Scientist: The target is the S subunit of a restriction endonuclease from Coriobacteriia, possibly just one domain of it, and the binder is a nanobody.

Target: MSSYYEKIGDGDPFCIDDELPFELPDGWAWSRLGSLCEYLHRGKTPKYSDVRKYPVFAQKCNQPTHITLEKVKFADPTSISRYGDECYLRDDDIVVNSTGAGTLGRVGLFHETILGAWPCIVPDSHVTTIRCVNRLFAPYVYRLLKSPVGQWLISSKQTGSTNQKELPATEVARFLVPVPPIKEQRRISTQTEVTLRALGV

Starting nanobody: QVQLVESGGGLVQAGGSLRLSCAASGFTSSIISEAWYRQAPGKEREWVAAIITFSGGTKYADSVKGRFTISRDNAKNTVYLQMNSLKPEDTAVYYCYVLTLYEYWGQGTQVTVSA

Numbering runs sequentially along each chain, with no antibody scheme. What is the site like?

Colleague: It combines helical residues such as Y140, R143, P148, W152 and E184 with loop residues such as F22 to P25 and W28, mixing greasy surfaces with charges. Every structure and outcome here is a computed prediction about the interface, not a measurement.

Scientist: The first candidate pairs S33→Y in CDR1 with Y102→G in CDR3. S33 grazes the target's V149, and Y102 rests against its R143. What happens?

Colleague: The pair is predicted to destabilize the complex severely, and no reliable binding pose emerges. Added bulk or the missing ring could be responsible. The starting sequence remains the working design.

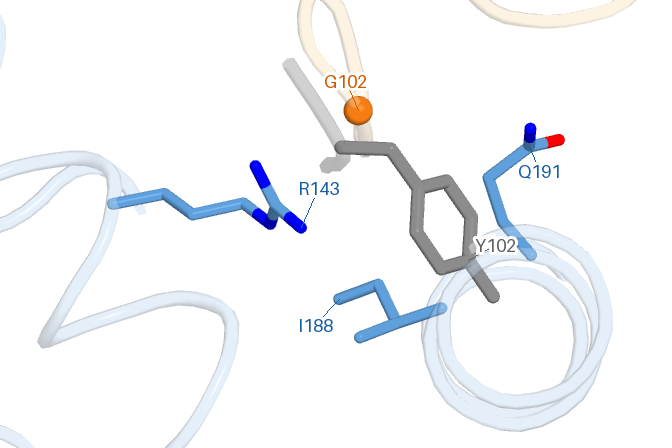
Y102→G near target R143, I188 and Q191, with the old side chain gray, the new one orange and target residues blue. Only one of the repeated predictions is pictured each time, with dashes for its possible hydrogen bonds; the text goes by what most predictions agree on, which may be fewer bonds.

Scientist: What about I32→V with F54→Y? I32 contacts the target's W28 and Y140, while F54, in CDR2, lies along its F22 to P25.

Colleague: Strong destabilization is predicted, again without a trustworthy pose. Losing a carbon or adding a hydroxyl might spoil a close fit, but the effects can't be separated.

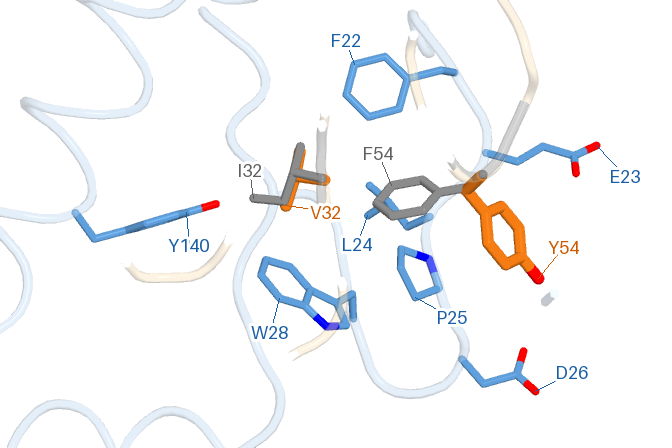
F54→Y and I32→V with target F22 to D26, W28 and Y140.

Scientist: And E34→D with L101→I? E34 has no lasting target contact. L101 nestles among the target's Y140, P180, E184 and I188, with a backbone hydrogen bond to R143.

Colleague: These are predicted to stabilize the complex, and both enter the working design. I101 keeps those contacts and reaches the target's W28, though the salt bridge from binder E103 to target K146 disappears. Isoleucine may fit this largely nonpolar patch better, but D34, still making no steady contact, could contribute indirectly.

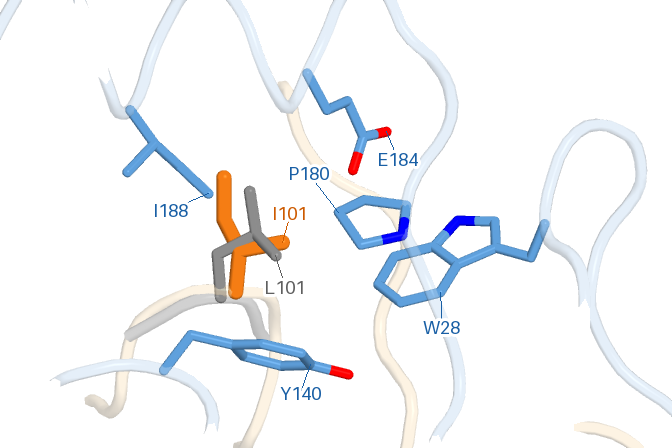
L101→I among target W28, Y140, P180, E184 and I188.

Scientist: S29 in CDR1 hydrogen-bonds to the target's R187. How does S29→F fare?

Colleague: It stabilizes the predicted complex and is carried forward. F29 lies against the target's E184 and R187, and covering their carbon stems probably outweighs the lost hydrogen bond. E103 regains its salt bridge, while I101 loses W28.

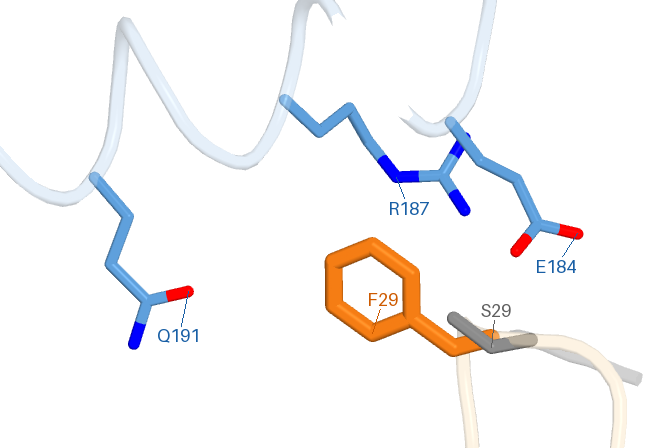
S29→F beside target E184, R187 and Q191.

Scientist: Suppose I32→V comes with Y97→R in CDR3. I32 meets the target's W28 and Y140, and Y97 only skims its R143, S147 and P148.

Colleague: The prediction is a far less stable complex, with no dependable pose. Both candidates containing V32 fare this way, which casts suspicion on it, but placing an arginine near the target's R143 could also hurt.

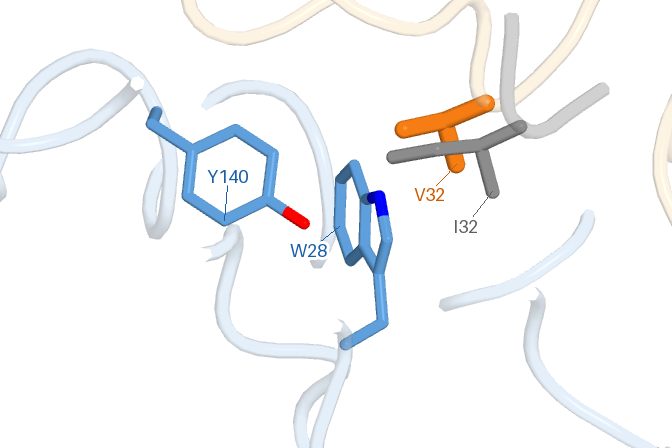
I32→V next to target W28 and Y140.

Scientist: How about T28→I and S33→N, both in CDR1? T28's backbone hydrogen-bonds to the target's R187, and S33 brushes its V149.

Colleague: Together they are predicted to destabilize the complex greatly. I28 keeps the backbone bond, N33 presses against V149, and E103's salt bridge goes. Removing a hydroxyl near arginine or pushing a polar amide against valine might be costly.

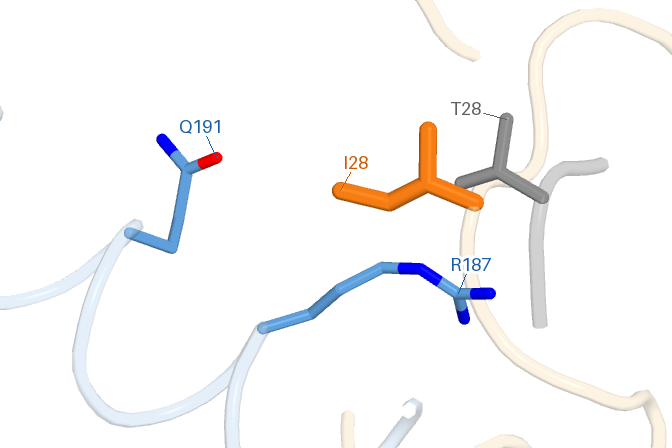
T28→I near target R187 and Q191.

Scientist: L99 in CDR3 sits against the target's R143 and L144. What does L99→I do?

Colleague: A large loss of stability is predicted. I99 retains R143 but loses L144, and E103's salt bridge breaks. Isoleucine branches closer to the backbone, so it probably can't fill the space leucine does.

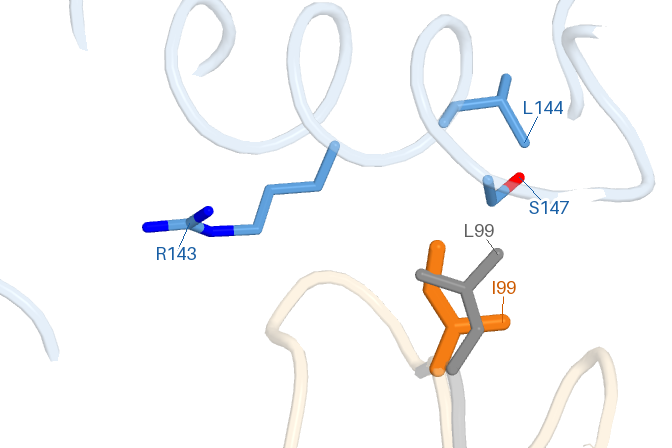
L99→I with target R143, L144 and S147.

Scientist: Next is S55→K in CDR2 with E103→Q. S55 hardly meets the target's F22, while E103 leans on R143 and forms that bridge to K146.

Colleague: This candidate should destabilize the complex considerably, according to the prediction. K55 only grazes the target's L20, P21 and E23. Q103 keeps R143 but loses the bridge, and binder S30 loses its backbone bond to E184. Removing negative charge beside basic residues may hurt, although neither replacement is isolated.

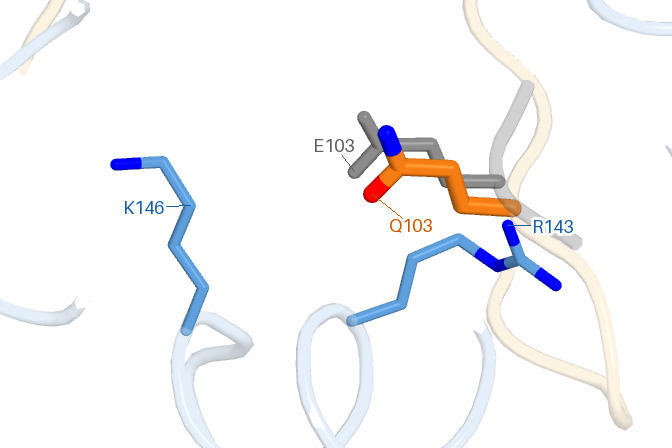
E103→Q beside target R143 and K146.

Scientist: What of S33→A with Y102→N? S33 lightly touches the target's V149, and Y102 now lies against its R143 and Q191.

Colleague: They are predicted to destabilize the complex. A33 still only brushes V149, and N102 hydrogen-bonds to R143, but binder L99 loses R143 and L144, and F54 loses F22. The tyrosine ring may help seat CDR3, though the alanine could share responsibility.

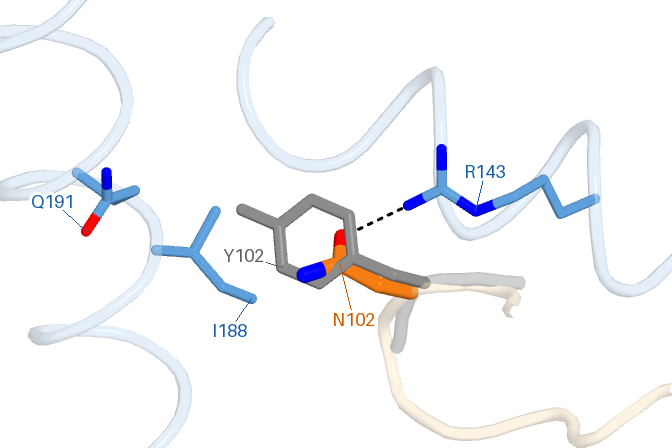
Y102→N near target R143, I188 and Q191.

Scientist: K59 in CDR2 rests on the target's W152. What comes of K59→F?

Colleague: The complex is predicted to be more stable, so F59 joins the working design. It also contacts W152, and an aromatic ring likely suits tryptophan better than a flexible, charged chain. Binder A35 gains contact with the target's P148, while F54 loses F22.

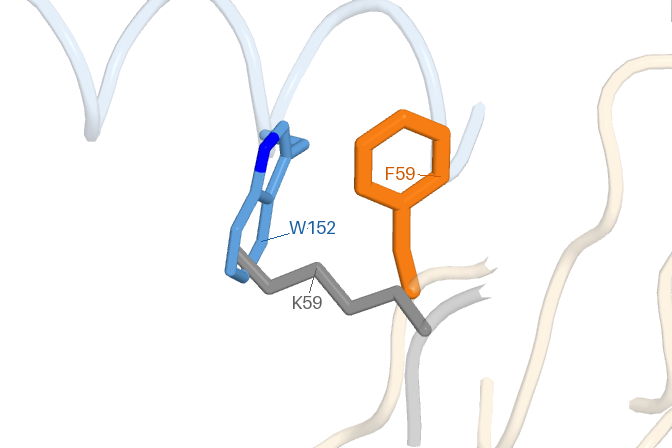
K59→F against target W152.

Scientist: Returning to L99, which contacts the target's R143 and L144, what about L99→N?

Colleague: It is predicted to destabilize the complex sharply, leaving no credible pose. Taken with the isoleucine result, that suggests this spot needs both leucine's shape and its greasiness.

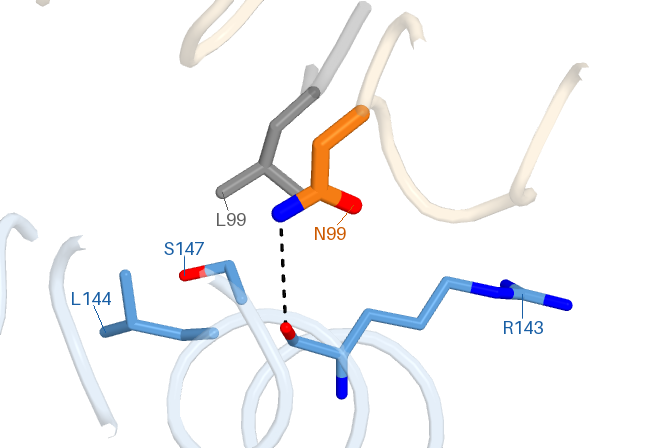
L99→N with target R143, L144 and S147.

Scientist: And S30→K with I101→F? S30 in CDR1 hydrogen-bonds to the target's W28 and E184. I101 contacts its Y140, P180 and I188, with the backbone bond to R143.

Colleague: Stability falls steeply in the prediction. K30 lies against the target's P25 and W28 without serine's hydrogen bonds. F101 keeps its contacts and adds F137, but binder A35 and Y97 lose P148 and S147, respectively. The lost bonds or the bulkier ring could be the cause.

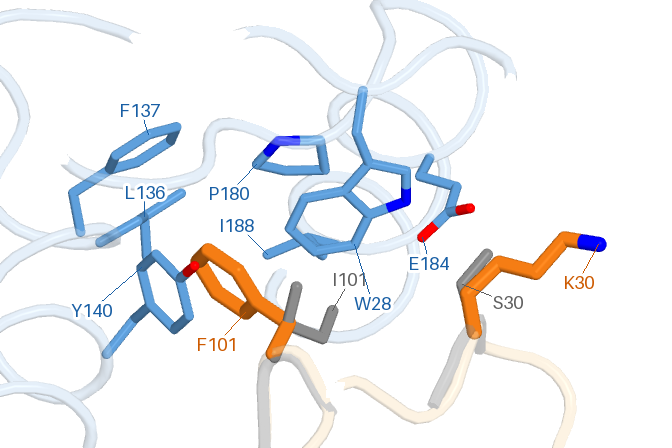
I101→F and S30→K among target W28, F137, Y140, P180, E184 and I188.

Scientist: F54 now runs along the target's E23, L24 and P25. How does F54→M compare?

Colleague: Predicted stability is essentially unchanged, and the working design keeps F54. Methionine covers the same residues, so nonpolar bulk seems sufficient here without a ring.

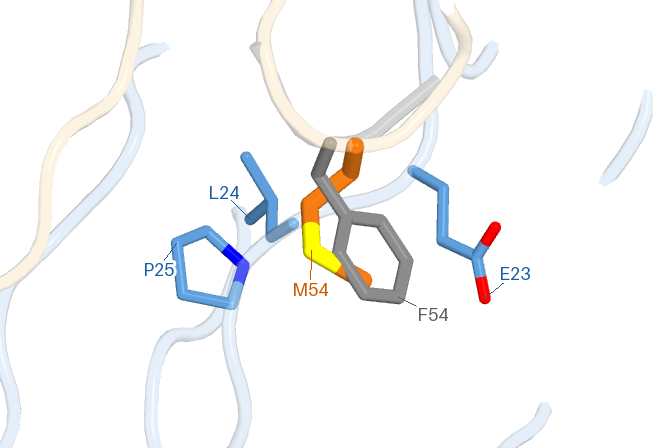
F54→M along target E23, L24 and P25.

Scientist: What about F29→P, where the ring currently covers the target's E184 and R187?

Colleague: That replacement is predicted to destabilize the complex. Proline scarcely reaches either residue. Binder T28 also loses its hydrogen bonds to R187, and S30 its bond to the target's W28, so proline probably both uncovers the surface and distorts CDR1.

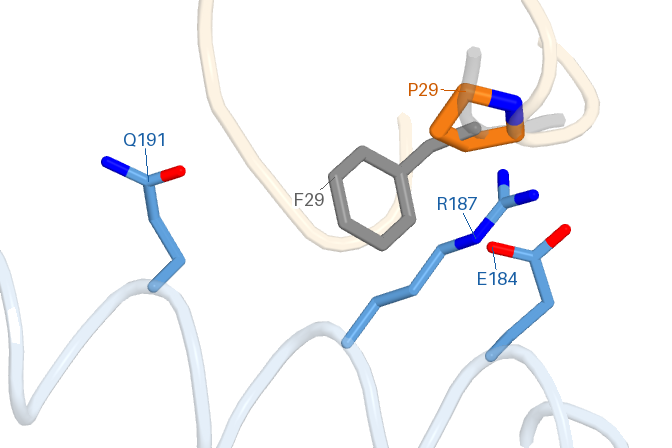
F29→P beside target E184, R187 and Q191.

Scientist: S30 bonds to the target's W28 through a hydrogen bond, and to E184 through both side chain and backbone. What does S30→L do?

Colleague: The predicted complex is heavily destabilized. Leucine contacts P25 and W28 but makes none of those bonds. Lysine shows the same pattern, suggesting that a small hydrogen-bonding side chain matters more here than extra packing.

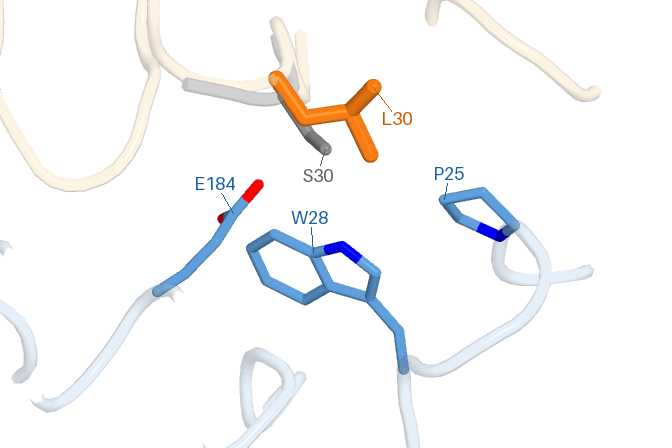
S30→L near target P25, W28 and E184.

Scientist: A35 in CDR1 touches the target's P148. And if we make A35→M?

Colleague: Major destabilization is predicted. M35 contacts P148 and V149, but the binder's Y37 and A50 both lose P148. The longer chain probably props the surfaces apart.

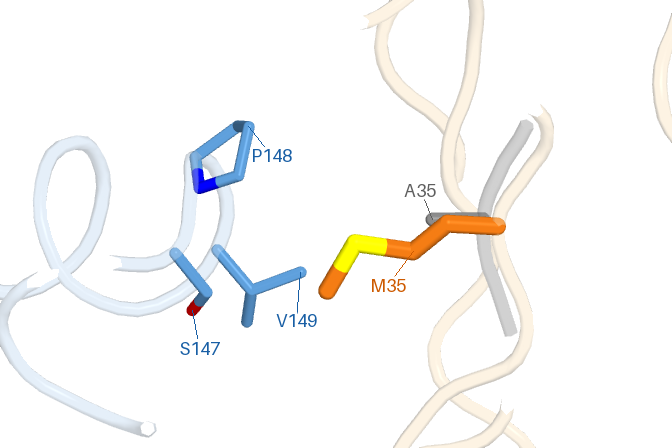
A35→M against target S147, P148 and V149.

Scientist: How about F29→D with the reversal F59→K? F29 covers the target's E184 and R187, and F59 meets its W152.

Colleague: This combination is predicted to destabilize the complex by a wide margin. D29 forms a salt bridge with R187 but sits near the like-charged E184, which may cancel the benefit. K59 still touches W152, yet undoing the earlier gain likely adds to the cost.

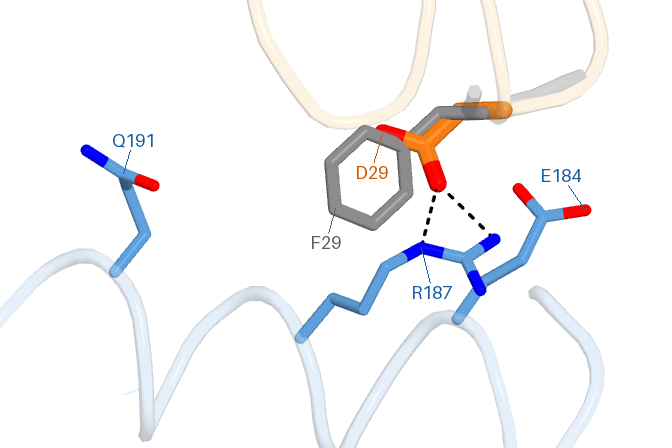
F29→D beside target E184, R187 and Q191.

Scientist: So which design comes out best?

Colleague: The one carrying S29→F, E34→D, K59→F and L101→I. Its interface is confidently modelled, and it is predicted to form a far more stable complex than the starting nanobody.

Final nanobody: QVQLVESGGGLVQAGGSLRLSCAASGFTFSIISDAWYRQAPGKEREWVAAIITFSGGTFYADSVKGRFTISRDNAKNTVYLQMNSLKPEDTAVYYCYVLTIYEYWGQGTQVTVSA

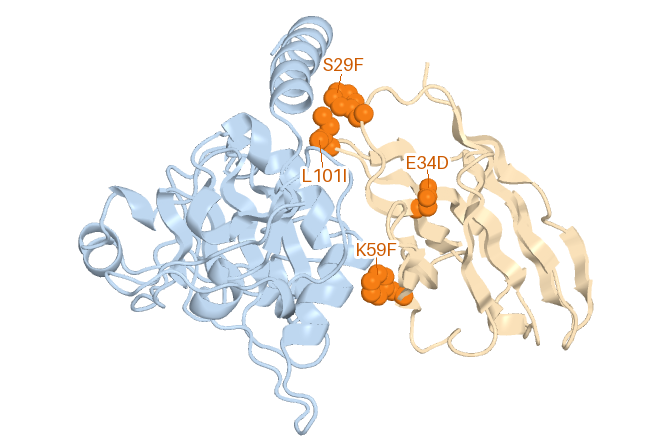
The whole final complex, with the target pale blue, the binder pale orange and side chains that differ from the start as orange spheres.

Scientist: What does this target want from a binder?

Colleague: The predictions favor well-fitted nonpolar packing around a few hydrogen bonds. In CDR1, that means phenylalanine at 29 over the target's E184 and R187, serine at 30 bonding to W28 and E184, and a small residue at 35, leaving room for the binder's Y37, W47 and A50 around P148. In CDR2, they favor an aromatic at 59 against W152, and phenylalanine or methionine at 54. In CDR3, they favor leucine at 99 against R143 and L144.

The evidence for keeping the binder's T28, I32, I101, Y102 and E103 is softer, because it comes from paired replacements. Avoid bulk at 30 and 35, proline at 29, isoleucine or asparagine at 99, and probably an acid beside the target's E184. A new contact tends not to help when it costs the neighboring residues theirs.